Side-chain changes in a minibinder for a Roadblock/LC7 domain

The target was a Roadblock/LC7 domain-containing protein from Actinomycetota: MDRAEQALTELTEISSQVAAAVLFDKSGKVVASTLPAERAERLASSARALLEAAQEVRAGELTQLEGVSGEGSVFVVRDGDRVIAAVTGHEPTAGLVFYDLKSCLRRAAEEPKAKRRTAAKPMSKRAKSSGSS

The 90-residue binder began as: SAREFRARVRAARRRVRDEGNRDIAFMLLRFKDGSSVLIIFDFEEEEEEEEEEEEEEEEEEESFIKRLVRRLARMRKHKANAVIEFAPAQ

Computed backbone of the complex, before any changes:
């Protein structure tokens, strides 16, 4: 019953280009992964190092990183305290991969059900209408 | 301009596709303020370093990422020749 694991499983089902992915927090702790624990730790460590090195290139809050080489590509998305990194083979559709990773991060942070308007209230979809300003 | 930046990104993608085994790589960074940086690694040192294989490459997901980290660290001195920045206009 792990939201993060479910989100990563869905990611790999939706995105055939993603060969492996890991979700980790700002401290580098793996929250979920498509890999066995040791490989997940290595991927997260390498992705964090890459993110940190890239952050030194220019001041500002880095939110997305794509690295492309002849051996494959890596994609890193950071959203606050959470980071997802994924590796793909050659010539991925980068925009789609980033979109899928962002969706994965969002799902990992919330319940799998339609929680958007039915928050903790008992309720149905009516709760939203009061705030439409 | 955004069009020029995208064209340079497309060119970098083509170059890696066409010269993938020649140590060409790039990184594309996006920042919260909407700006972007394209870094193109066109180097010959990678071959000279050949470096060790202690990792044994059995960790493919990790090894090319470590190479990118190393390339970023090395470019800090001479980054001017391979770094293209774009900030969106309003």
């Amino acid at each position: 019953m792990d939201r993060a694991e479910q989100a990563l499983t869905e990611l790999t089902e939706i995105s055939s280009q993603v060969a492996a992915a890991v979700l980790f927090d700002k401290s580098g702790k793996v929250v979920a992964s498509t890999l066995p624990a040791e490989r997940a730790e290595r991927l997260a460590s390498s992705a964090r190092a890459l993110l940190e090195a890239a952050q030194e290139v220019r001041a500002g809050e880095l939110t997305q990183l794509e690295g492309v080489s002849g051996e494959g590509s890596v994609f890193v998305v950071r959203d606050g305290d959470r980071v997802i990194a994924a590796v793909t083979g050659h010539e991925p559709t980068a925009g789609l991969v980033f979109y899928d990773l962002k969706s994965c991060l969002r799902r990992a942070a919330e319940e799998p059900k339609a929680k958007r308007r039915t928050a903790a209230k008992p309720m149905s979809k009516r709760a939203k209408s009061s705030g439409s300003s | 301009s955004a069009r020029e930046f995208r064209a340079r990104v497309r060119a970098a993608r083509r170059r890696v596709r066409d010269e993938g085994n020649r140590d060409i790589a790039f990184m594309l960074l996006r920042f919260k303020d909407g700006s972007s940086v394209l870094i193109i690694f066109d180097f010959e040192e990678e071959e000279e370093e050949e470096e060790e294989e202690e990792e044994e490459e059995e960790e493919e997901e990790e090894s090319f990422i470590k190479r990118l980290v190393r390339r970023l660290a090395r470019m800090r001195k001479h980054k001017a020749n391979a770094v293209i920045e774009f900030a969106p206009a309003q």

The binder's first strand paired with the target's edge strand, Thr63 to Val68. Its third helix covered a largely nonpolar patch around target Leu50, Ala54 and Val74, with salt bridges at the margins. All structures and effects on binding described here were computed, not measured. Each mutant was compared with the parent sequence, the best design up to that point. Changed residues belong to the binder, and the residues they touch to the target.

The first mutant combined Leu29Arg, Phe64Glu and Leu68Phe. Strand residue Leu29 had touched target Ala54, Val57, Leu62 and Leu65; on the third helix, Phe64 had covered Glu71 to Val74, and Leu68 had met Leu50 and Gly67. The modelled interface deteriorated sharply. The binder shifted, Arg29 lost Val57, and Glu64 only grazed Glu71. Charges probably suited these nonpolar sites poorly.

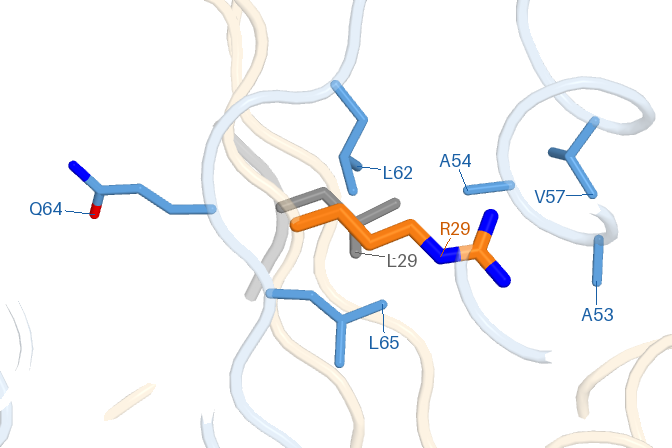
Leu29Arg near target Ala54, Val57, Leu62 and Leu65, with the old side chain gray, the new one orange and target residues blue. Throughout, dashed lines are the polar contacts of just the one model drawn; the text counts only contacts that most of the models share.

Leu29Arg was next joined by Leu28Met and Lys66Val. Leu28 had made a backbone hydrogen bond to target Glu66, while Lys66 had just brushed Ser46. Severe deterioration followed, and the model could not place the binder reliably. Arg29, shared with the previous mutant, was the likeliest cause.

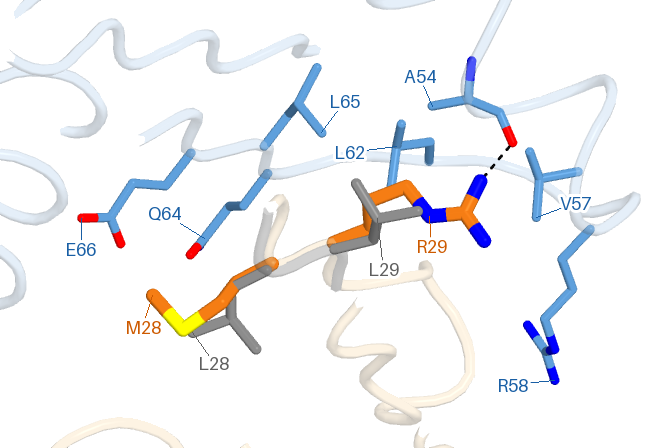
Leu29Arg and Leu28Met near target Leu62, Leu65 and Glu66.

Leu28Ile was then combined with Glu62Phe, in a loop touching target Arg42, and Ile65Val, in the helix over Ser46, Leu50 and Val74. The modelled interface improved, and this mutant became the parent sequence. Ile28 added packing against Glu66, Val65 kept its partners, and Phe62 reached Leu35, Leu43 and Val87. The extra nonpolar burial plausibly helped, although no change was isolated.

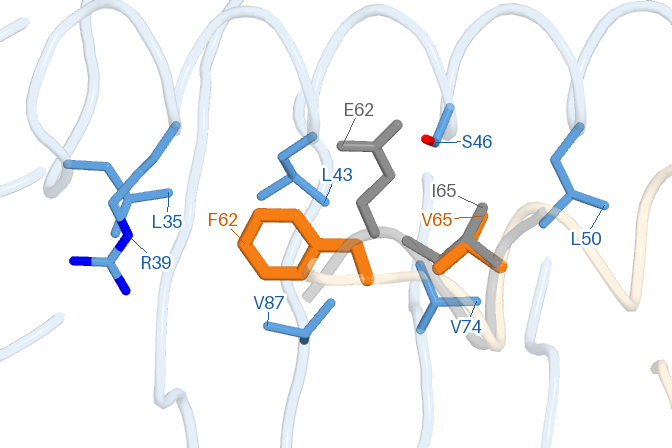
Ile65Val and Glu62Phe near target Leu35, Leu50, Val74 and Val87.

Val16Ala, Phe26Tyr and Ile28Leu altered the first helix and strand, where Val16 had touched target Val68 and Ser69, Phe26 had paired with Val68, and Ile28 with Glu66. The modelled interface deteriorated. Tyr26 gained a hydrogen bond to Glu66, but lost packing at positions 16 and 28 may have outweighed it.

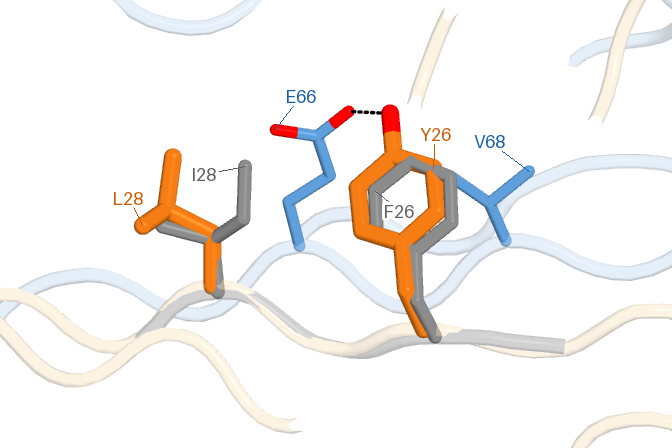
Phe26Tyr and Ile28Leu beside target Glu66 and Val68.

Ala25Gly, Phe64Tyr and Arg76Val replaced residues resting on target Ser69, Glu71 to Val74, and Glu56, respectively. The result was a poorer modelled interface. The binder moved, Tyr64 lay against Val87, and Val76 met Ala53. Gly25 scarcely reached the target and may have loosened the strand.

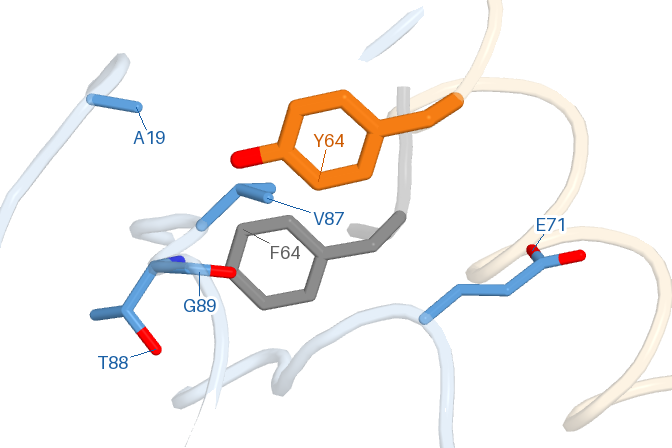
Phe64Tyr near target Glu71 and Val87, with the old binder laid onto the new pose.

Another mutant carried Phe26Ile, Val37Glu and Arg67Asn. Phe26 had packed against target Val68 and second-strand Val37 against Arg58, while Arg67 had formed a salt bridge with Glu71. The modelled interface was essentially unchanged, so the parent sequence stayed. Ile26 preserved the Val68 contacts, and a new bridge from Glu37 to Arg58 perhaps offset the one lost to Glu71.

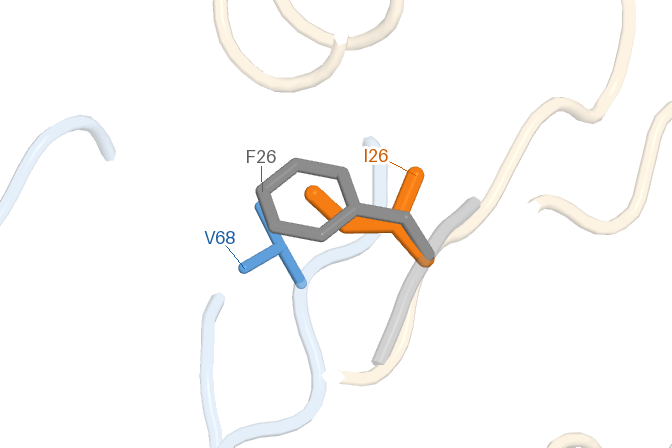
Phe26Ile beside target Val68.

Ala25Gly and Phe26Tyr, on the strand facing target Ser69 and Val68, were combined with Leu68Val, over Leu50 and Gly67. Here the modelled interface deteriorated. Tyr26 again bonded to Glu66, but the shorter binder Val68 missed Gly67 and Gly25 made little contact, suggesting a looser fit.

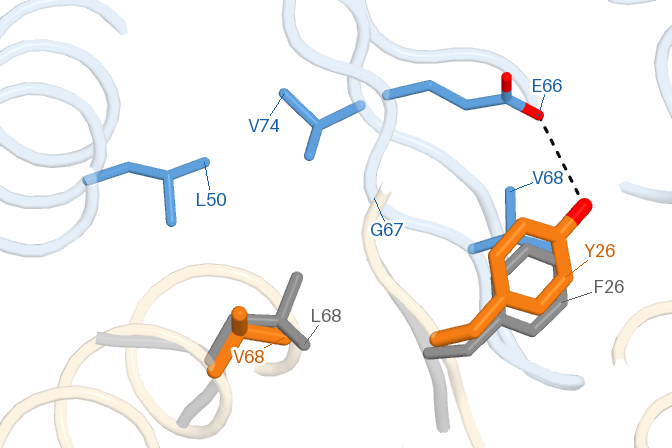
Phe26Tyr and Leu68Val near target Leu50, Glu66 and Val68.

Asp33Glu lengthened a loop residue close to target Arg58, while Phe62Pro and Leu68Asn replaced side chains on the Leu35 and Leu50 patches. The modelled interface worsened. Glu33 bridged to Arg58, but the binder shifted, Pro62 held no steady contact, and Asn68 moved to Gly72 and Val87. Lost nonpolar packing probably dominated.

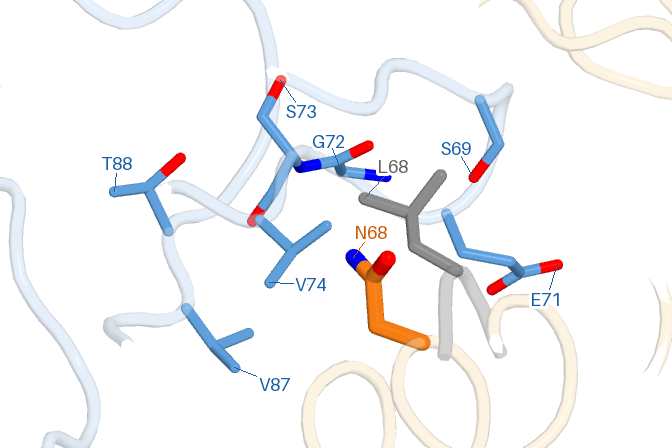
Leu68Asn near target Gly72 and Val87, with the old binder laid onto the new pose.

Val16Asp, Phe31His and Ile39Leu came together. Val16 had touched target Val68 and Ser69, strand residue Phe31 the loop from Arg58 to Leu62, and Ile39, on the second strand, Val57. The modelled interface deteriorated. Apart from Asp16 losing Ser69, the contacts persisted and explained little; burying more polar groups may have been costly.

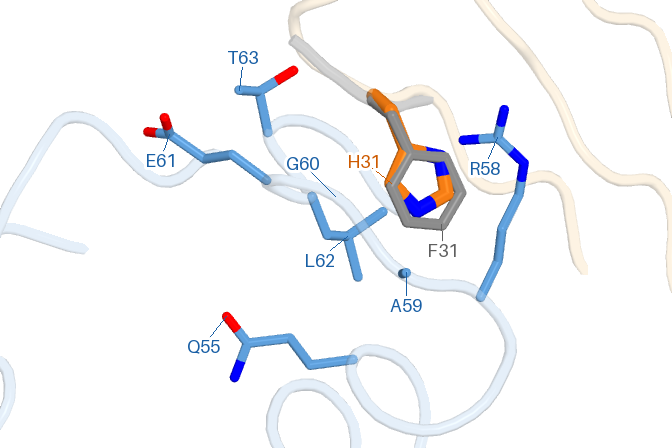
Phe31His against the target loop from Arg58 to Leu62.

Met27Ala, Leu72Phe and Ala87Phe followed. Met27 had reached from the first strand to target Leu50 and Leu65, Leu72 from the third helix to Ala53 and Ala54, and third-strand Ala87 had no steady partner. An improved modelled interface made this the new parent sequence. Phe72 added Leu50 and Val57, whereas Ala27 made little contact and Phe87 no lasting one. The ring may have filled space vacated by methionine, but the changes were not tested separately.

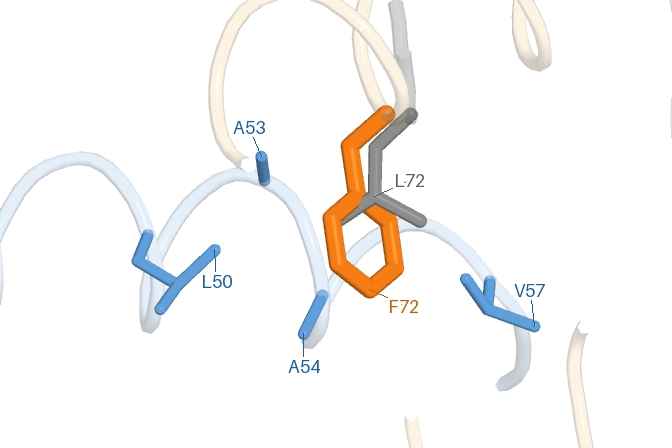
Leu72Phe against target Leu50, Ala53, Ala54 and Val57.

Ala25Tyr, Val37Ala and Val69Ala changed residues touching target Ser69, Arg58, and Ala49 with Leu50, respectively. The modelled interface deteriorated. Tyr25 and Ala69 kept their partners, but Ala37 lost Arg58 and binder Ile39 lost Val57. The smaller side chains probably left the surface less well filled.

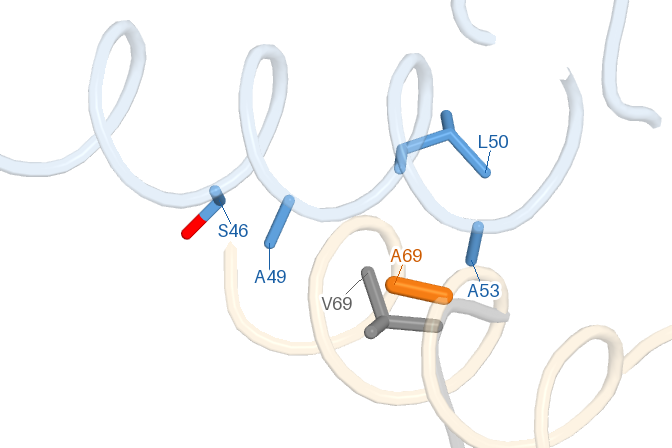
Val69Ala near target Ala49 and Leu50.

Phe26Trp, Asp33Ser and Leu68Glu altered the contacts with target Val68, Arg58 and Gly67, respectively. The modelled interface deteriorated drastically, leaving no dependable bound arrangement. A buried charge at position 68 was a plausible cause, though the bulkier ring and removal of Asp33's salt bridge could have contributed.

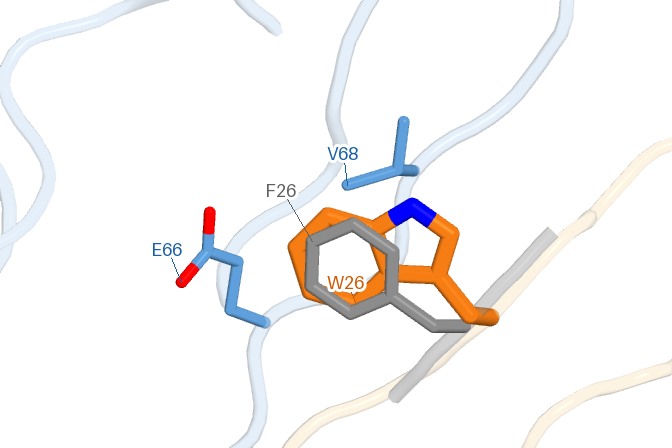
Phe26Trp near target Glu66 and Val68.

Val16Thr, Phe26Tyr and Ile39Leu were subtler changes to residues lying against target Ser69, Val68 and Val57. The modelled interface deteriorated. Thr16 lost its contact while the other two kept theirs. Tyr26 had accompanied deterioration each time, but always with other changes, so its role remained uncertain.

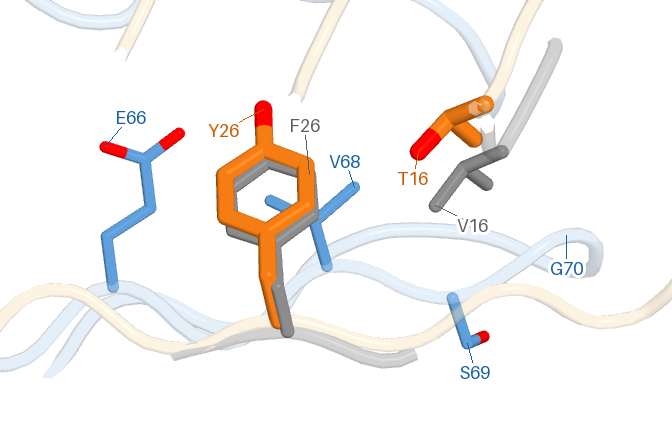
Phe26Tyr and Val16Thr near target Val68 and Ser69.

Phe62Tyr, Leu68Tyr and Phe72His introduced polar rings. Phe62 had touched target Ala20, Leu35 and Val87, Leu68 had touched Gly67, and Phe72 the helix from Leu50 to Val57. The modelled interface became much worse. Tyr68 hydrogen-bonded to the backbone of target Val68 and Ser69, but Tyr62 lost Leu35 and His72 lost Val57. The new bonds presumably could not repay the cost of crowding and polar burial.

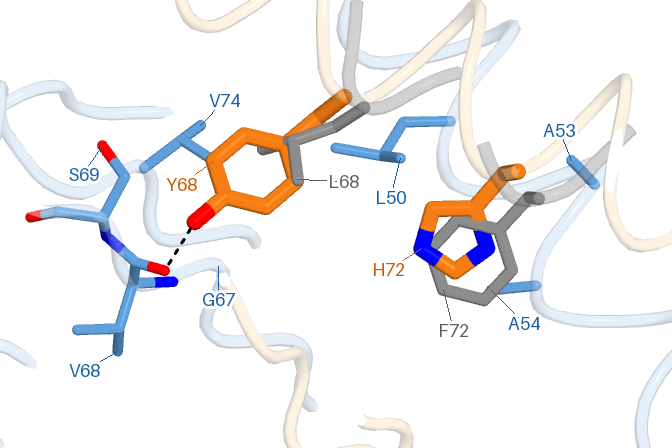
Leu68Tyr and Phe72His near target Leu50, Ala54, Val68 and Ser69.

Phe62Leu and Phe64Leu removed rings that had both touched target Val87, while Val69Tyr added one over Ala49 and Leu50. The modelled interface held about level, and the parent sequence was kept. Leu62 turned to Arg42, Leu64 retained Gly72 to Val74, and Tyr69 added Ala53, possibly balancing the losses.

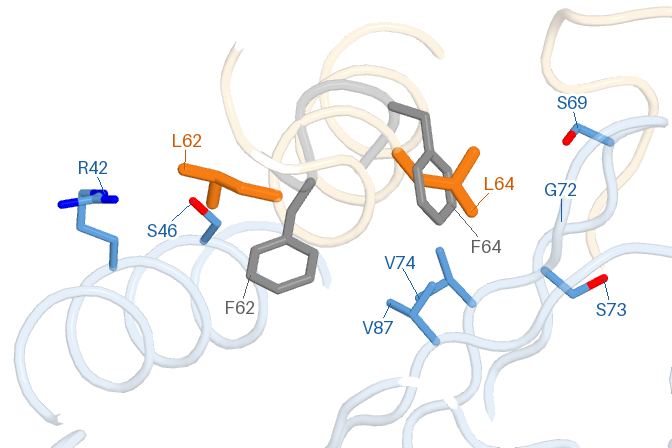
Phe64Leu and Phe62Leu near target Arg42, Val74 and Val87.

Ile28Leu, Arg30Ala and Glu61Arg were made together. Ile28 had paired with target Glu66, Arg30 with Thr63 and Gln64, and loop residue Glu61 had bridged to Arg39. No clear difference appeared in the modelled interface. The bridge vanished, but the strand's hydrogen bonds survived, as expected of bonds made by the backbone.

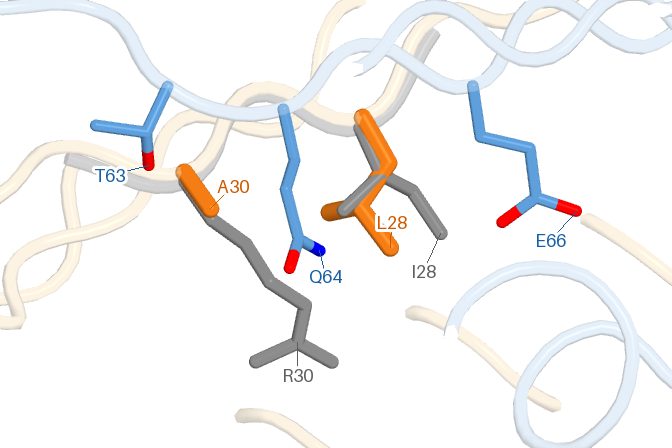
Arg30Ala and Ile28Leu along target Thr63, Gln64 and Glu66.

Ile24Val shortened a loop residue grazing target Ser69 and Gly70, while Phe31Tyr and Phe64Tyr added hydroxyls over the Arg58 loop and Glu71 to Val74. The modelled interface stayed much the same. Val24 lost touch, Tyr31 kept its partners, and Tyr64 traded Val74 for hydrogen bonds to the backbone of Ser73 and Thr88, perhaps an even exchange.

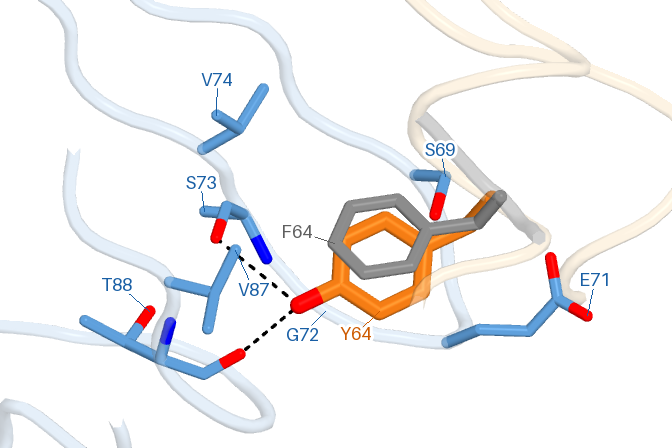
Phe64Tyr near target Ser73, Val74 and Thr88.

The best design therefore carried Met27Ala, Leu28Ile, Glu62Phe, Ile65Val, Leu72Phe and Ala87Phe. Its interface was predicted with confidence and improved on the starting one: SAREFRARVRAARRRVRDEGNRDIAFAILRFKDGSSVLIIFDFEEEEEEEEEEEEEEEEEEFSFVKRLVRRFARMRKHKANAVIEFFPAQ

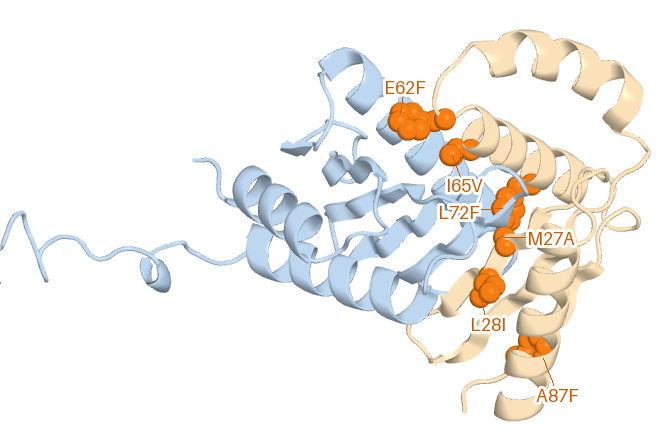
The final complex, with the target pale blue, the binder pale orange and side chains that differ from the start as orange spheres.

The predictions favored a binder strand, residues 26 to 32, paired with target Glu61 to Val68 and flanked by nonpolar packing. They favored leucine at binder position 29 and phenylalanine at 72, the latter alongside alanine at 27, to cover the target helix from Leu50 to Val57. Leucine at 68, valine at 16 and alanine at 25 were best retained, since every mutant replacing them deteriorated. Position 26 accepted phenylalanine or isoleucine, 31 phenylalanine or tyrosine, 62 phenylalanine or leucine, and 64 any of phenylalanine, leucine or tyrosine. The Arg30 side chain and the bridges from binder Glu61 and Arg67 seemed individually dispensable. Although every change was judged in combination, the predictions argued against charges at 29, 64 or 68, tyrosine or tryptophan at 26, histidine at 31 or 72, and giving up nonpolar packing for an extra hydrogen bond.